# Minibinder substitutions against a Companilactobacillus surface layer protein

A tyrosine on a target loop, next to a glutamate and near other acidic residues, was the most distinctive feature of the site. The target was a surface layer protein A domain-containing protein from Companilactobacillus, and the binder was a helical, 64-residue minibinder. All structures and outcomes were computed, and none was checked by experiment.

Target sequence: MKNKTIITMIIAFLVMSFSSLQYNTVQAESVTGAGYLAEVSSNPGKLYNSSDEYIGKTLPYGSKWKVGKVLDVNGIQLFRVGYDEYLSSKDSYRYQLRPEVIEVEDPSGEVDVYNHNFVESTSLALKSDTYWYSDTVIYTSSGMPFVRVATGEYVPMYEVISQSFTESF

Starting binder sequence: DEIIRAFTEIVENDPELGEILKEQLQQLFQQLGEQGPLTESERSKKKIYKLAEELWQIYEELAQ

Each mutant was built on and compared with the running best, initially the starting binder. Substitutions always refer to binder residues.

## Phe29 to Met, Glu60 to Asp

Phe29 to Met with Glu60 to Asp appeared to lower predicted affinity. Phe29, on binder helix 2, had rested against target Ser142, Gly143 and Met144. Methionine lost Gly143, suggesting that a flat ring covered this backbone better. Asp60 gave up only a marginal contact with target Ser141.

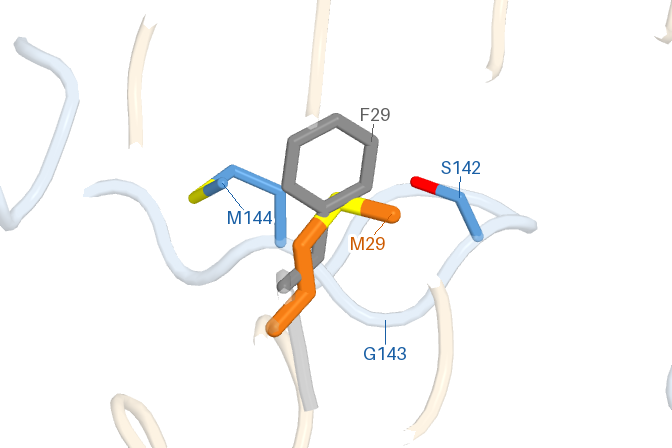
Phe29 to Met near target Ser142, Gly143 and Met144, with the old side chain gray, the new one orange and target residues blue. The close-ups each come from a single predicted structure, whose polar contacts are dashed; the description keeps to bonds found in a majority of the models.

## Gln27 to Ile, Lys46 to Pro

Gln27 to Ile with Lys46 to Pro was predicted to give a far poorer binder, and no reliable bound arrangement emerged. Gln27 had no persistent partner, but Lys46 had formed salt bridges with target Glu105 and Glu159. Proline removed that charge and probably disrupted binder helix 3.

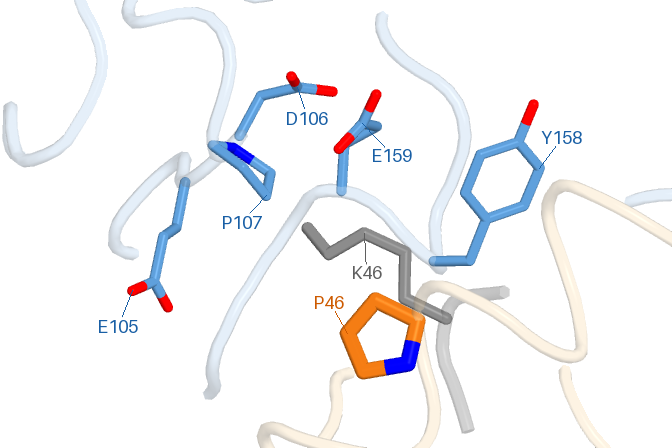
Lys46 to Pro near target Glu105, Asp106, Pro107, Tyr158 and Glu159.

## Leu28 to Phe, Tyr49 to Trp

Carrying Leu28 to Phe and Tyr49 to Trp, the binder was impaired in modelled binding. Both original residues had contacted target Phe18, and both replacements lost it, although Trp49 kept target Tyr158. The larger rings may have fitted poorly around Phe18.

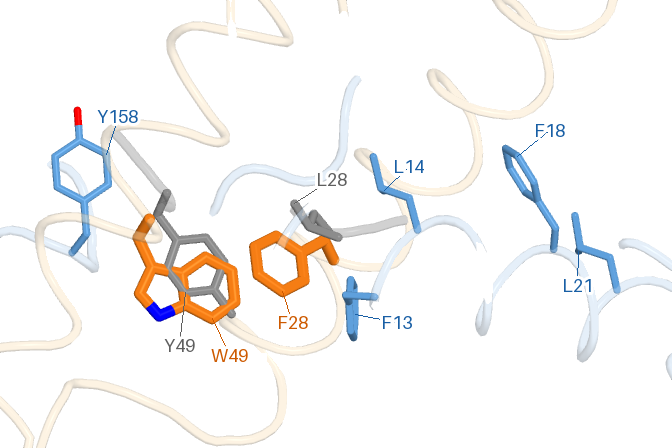
Leu28 to Phe and Tyr49 to Trp near target Phe13, Phe18 and Tyr158.

## Phe29 to Tyr, Gln30 to Asn

Phe29 to Tyr with Gln30 to Asn seemed to weaken predicted affinity. Tyr29 retained the phenylalanine's partners, whereas the shorter Asn30 lost a hydrogen bond to target Glu29. That loss was a plausible cause, though a cost from the added hydroxyl could not be excluded.

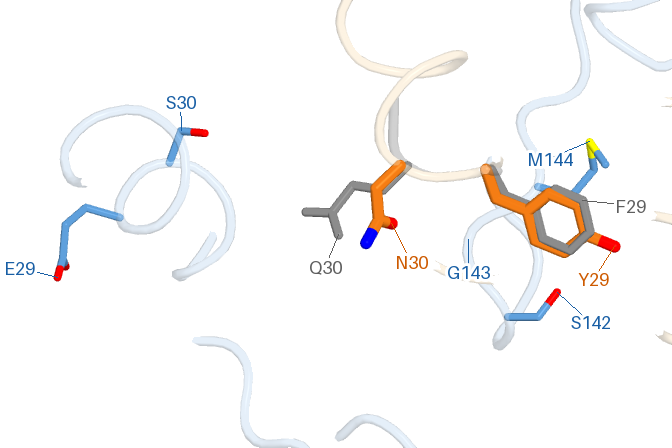
Phe29 to Tyr and Gln30 to Asn near target Glu29, Ser142, Gly143 and Met144.

## Glu34 to Asp, Glu40 to Val

Glu34 to Asp with Glu40 to Val gave a mutant predicted to be on par with the running best, and it was not kept. Position 34 only grazed the target with either residue. Val40, in a binder loop, removed a negative charge near target Glu103 without evident benefit.

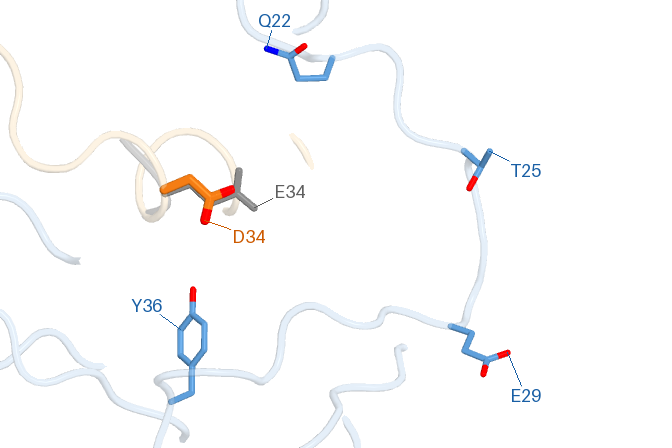
Glu34 to Asp near target Gln22, Thr25, Glu29 and Tyr36.

## Gln24 to Ala, Glu53 to Asp, Trp56 to Tyr

With Gln24 to Ala, Glu53 to Asp and Trp56 to Tyr, the binder improved in computed binding and became the running best. On helix 3, Asp53 preserved the contact with target Met144 and the hydrogen bond to target Tyr158, while Tyr56 stayed against target Ser142. Ala24 lay at the fringe of the interface. Smaller side chains may have let the helices settle better, but the contacts singled out no substitution.

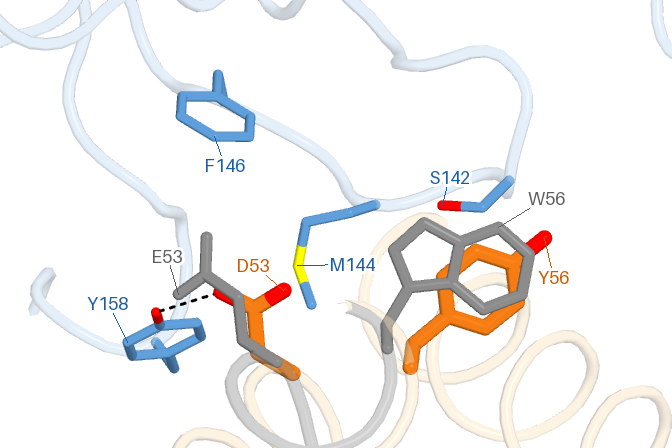
Glu53 to Asp and Trp56 to Tyr near target Ser142, Met144 and Tyr158.

## Leu32 to Tyr, Leu38 to Trp, Lys50 to His

Leu32 to Tyr, Leu38 to Trp and Lys50 to His together left predicted affinity much lower. Tyr32 added hydrogen bonds to the backbone of target Met157 and Tyr158. However, Trp38 lost the binder loop's backbone pairing with target Val160, and His50 lost a salt bridge to target Asp106. Loop bulk or reduced positive charge may have been responsible.

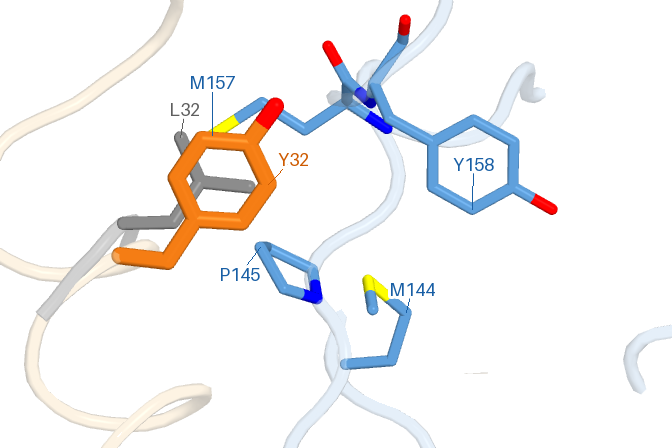
Leu32 to Tyr near target Met144, Pro145, Met157 and Tyr158.

## Leu17 to Lys, Lys46 to Arg

Leu17 to Lys with Lys46 to Arg yielded a better predicted binder, and both were carried forward. Position 17 had no lasting contact before or after. Arg46 kept the salt bridge to target Glu159, exchanged Glu105 for Asp106, and lay against Pro107 and Tyr158. Its broad, charged head plausibly suited this acidic pocket, although it was not tested alone.

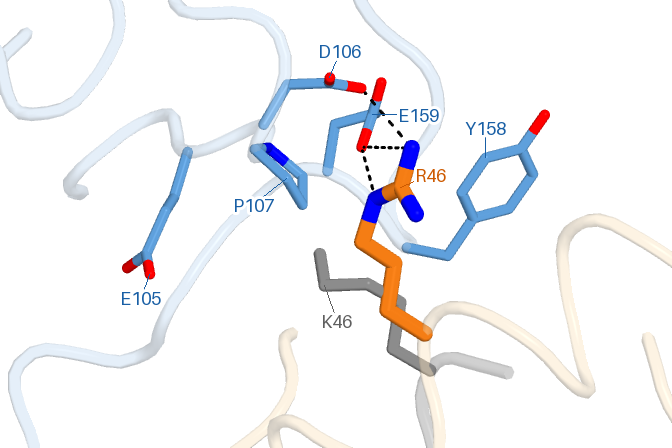
Lys46 to Arg near target Glu105, Asp106, Pro107, Tyr158 and Glu159.

## Gln27 to Glu, Leu38 to Pro

Bearing Gln27 to Glu and Leu38 to Pro, the binder was essentially unchanged in predicted binding and was set aside. Position 27 moved from target Leu21 to Phe18. Pro38, which has no amide hydrogen, lost the backbone bond to target Val160 and the contact with Tyr158, but still paired with Ser162.

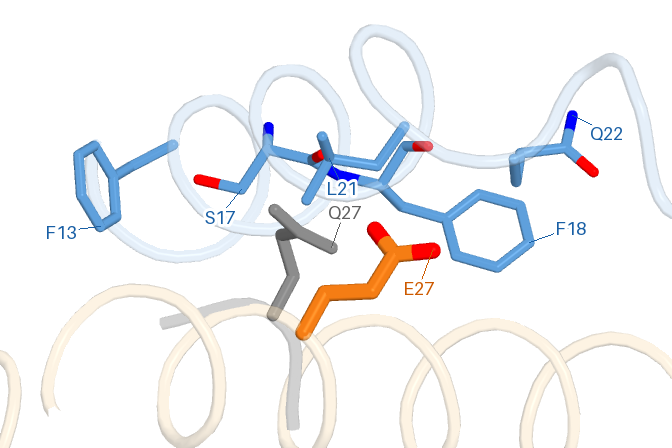
Gln27 to Glu near target Phe18, Leu21 and Gln22.

## Ile3 to Leu, Lys50 to Glu

Ile3 to Leu with Lys50 to Glu appeared to reduce modelled affinity. Leu3, on binder helix 1, extended its reach from target Ile7 to Ile6 and Ile10. Glu50 stayed against target Tyr158 but placed a negative charge beside target Asp106, making repulsion the likelier explanation.

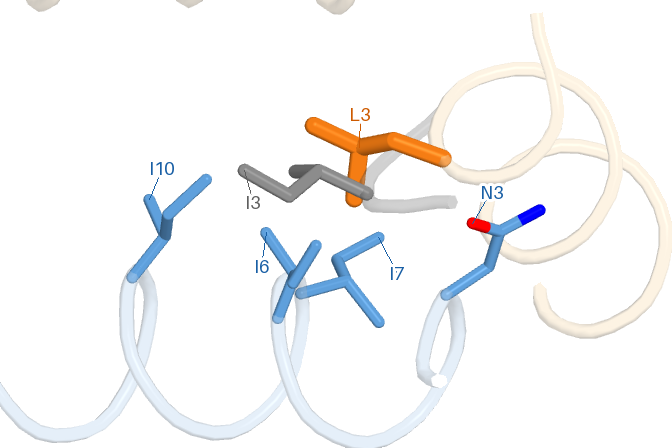
Ile3 to Leu near target Ile6, Ile7 and Ile10.

## Ile20 to Glu, Leu32 to Ala

Ile20 to Glu with Leu32 to Ala was predicted to bind far more weakly than the running best. Leu32 had covered target Pro145 and Met157, while alanine reached only Pro145, probably leaving a hydrophobic gap. Position 20 had no regular target partner, although glutamate there might have disturbed the binder's fold.

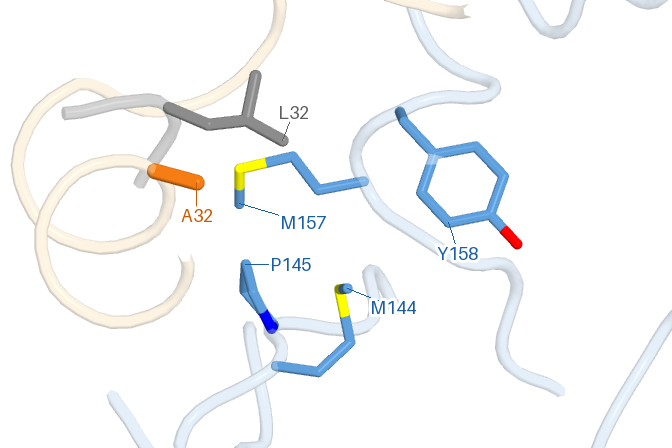
Leu32 to Ala near target Met144, Pro145, Met157 and Tyr158.

## Ile3 to Val, Phe29 to Ser, Leu32 to Val

Carrying Ile3 to Val, Phe29 to Ser and Leu32 to Val, the binder was severely impaired in computed binding. All three positions kept their partners and Ser29 added a hydrogen bond to target Ser142, but binder Arg43 and Arg46 lost salt bridges to target Glu103 and Asp106, respectively. The smaller residues at 29 and 32 probably buried less nonpolar surface.

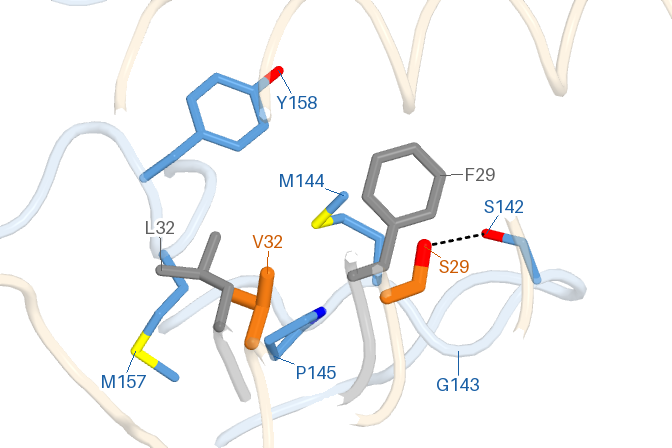
Phe29 to Ser and Leu32 to Val near target Ser142, Met144, Pro145 and Met157.

## Leu21 to Met, Gln27 to Met, Glu40 to Ala

Leu21 to Met, Gln27 to Met and Glu40 to Ala seemed to leave predicted affinity where it was, and none was retained. Binder Met21 reached target Leu14, and Met27 traded target Leu21 for Phe18. Removing the charge near target Glu103 again brought no visible gain.

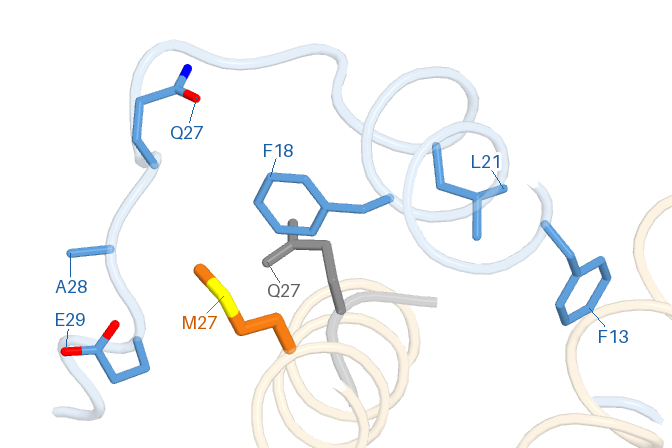
Gln27 to Met near target Phe13, Phe18 and Leu21.

## Arg46 to Glu, Asp53 to Leu

Arg46 to Glu with Asp53 to Leu produced a poorer predicted binder. Glu46 replaced the salt bridges to target Asp106 and Glu159 with like-charge encounters. Leu53 could not hydrogen bond to target Tyr158 and also lost Met144. Either change could have accounted for the decline.

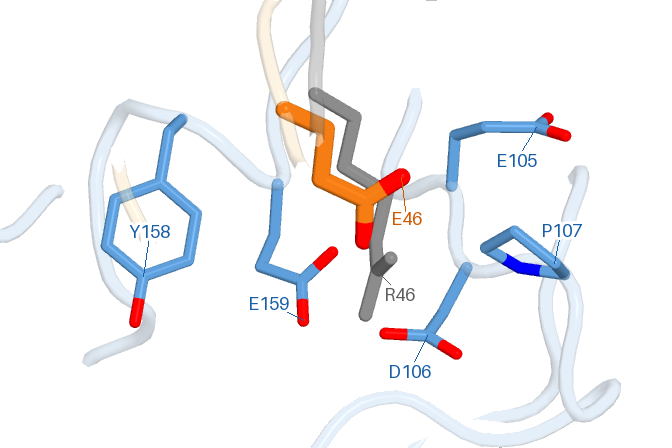
Arg46 to Glu near target Asp106, Pro107, Tyr158 and Glu159.

## Glu23 to Ser, Leu32 to Val, Glu34 to Asp

With Glu23 to Ser, Leu32 to Val and Glu34 to Asp, the binder was greatly impaired in modelled binding. Positions 23 and 34 had little or no target contact, and Val32 still touched target Pro145 and Met157, so the contacts did not explain the drop. However, every mutant with a smaller residue at 32 fared much worse, suggesting a need for bulk there.

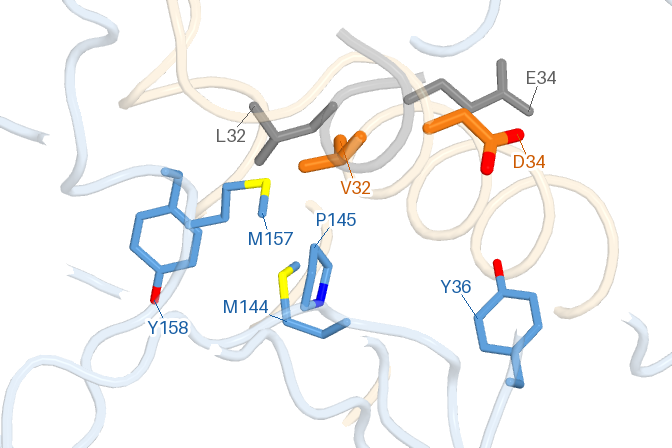
Leu32 to Val and Glu34 to Asp near target Tyr36, Pro145 and Met157.

## Leu32 to Tyr, Ile48 to Leu

Leu32 to Tyr with Ile48 to Leu appeared to leave computed affinity level, and the running best stood. Tyr32 again bonded to the backbone of target Met157 and Tyr158, while position 48 remained without a stable partner. Tyrosine thus seemed tolerated, pointing to Trp38 or His50 in the earlier Tyr32 mutant's decline.

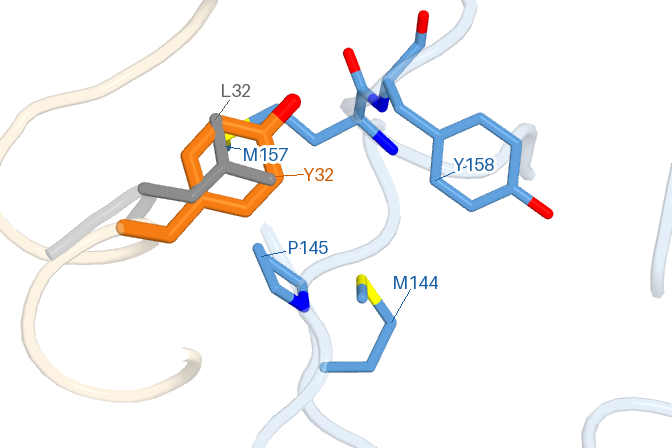
Leu32 to Tyr near target Met144, Pro145, Met157 and Tyr158.

## Asp1 to Asn, Thr39 to Ser

Asp1 to Asn with Thr39 to Ser gave a better predicted binder, which became the running best. Position 1 stayed clear of the target, and loop position 39 only brushed target Ile161 with either residue. The contacts offered no explanation for the gain.

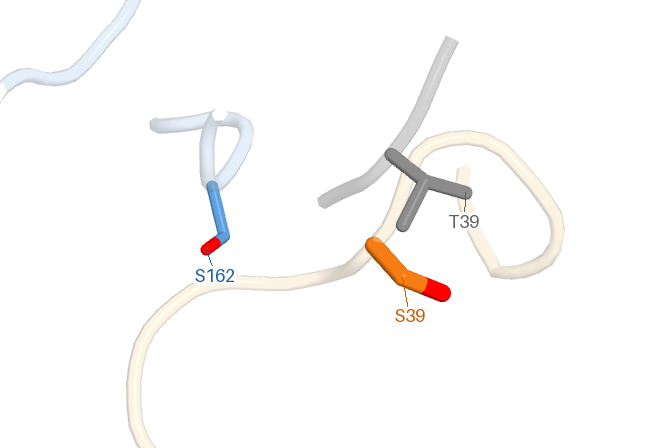
Thr39 to Ser near target Ser162.

## The final design and the target's preferences

The best design overall carried Asp1 to Asn, Leu17 to Lys, Gln24 to Ala, Thr39 to Ser, Lys46 to Arg, Glu53 to Asp and Trp56 to Tyr. It was predicted to bind far better than the starting binder, with a confidently modelled interface.

Final binder sequence: NEIIRAFTEIVENDPEKGEILKEALQQLFQQLGEQGPLSESERSKRKIYKLADELYQIYEELAQ

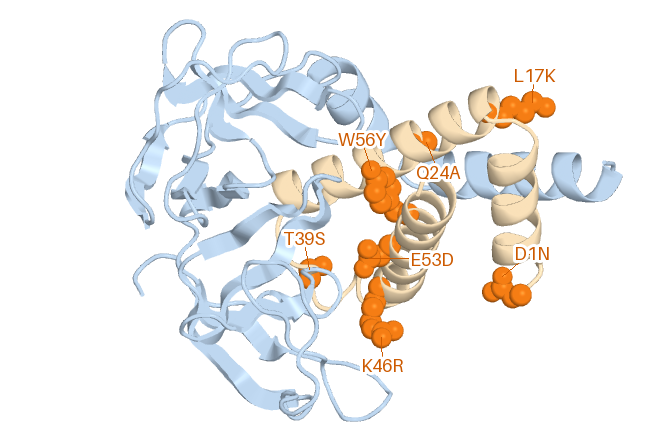
The final complex, with the target pale blue, the binder pale orange and side chains that differ from the start as orange spheres.

The predictions favored large hydrophobic side chains on binder helix 2: phenylalanine at 29 over target Ser142 to Met144, and leucine at 32, with tyrosine tolerated, against target Pro145 and Met157. Binder Leu28 covered target Phe18, and the loop backbone at 38 paired with target Val160 and Ser162.

On helix 3, they favored positive charge facing the target's acidic patch, supplied by Arg43, Arg46 and Lys50. Binder Tyr49 and the hydrogen-bonding Asp53 completed the surroundings of target Tyr158.

Although substitutions were always tested in combination, the predictions argued against small residues at 29 or 32, acidic residues at 46 or 50, proline at 46, leucine at 53, and enlarging 28 and 49 together.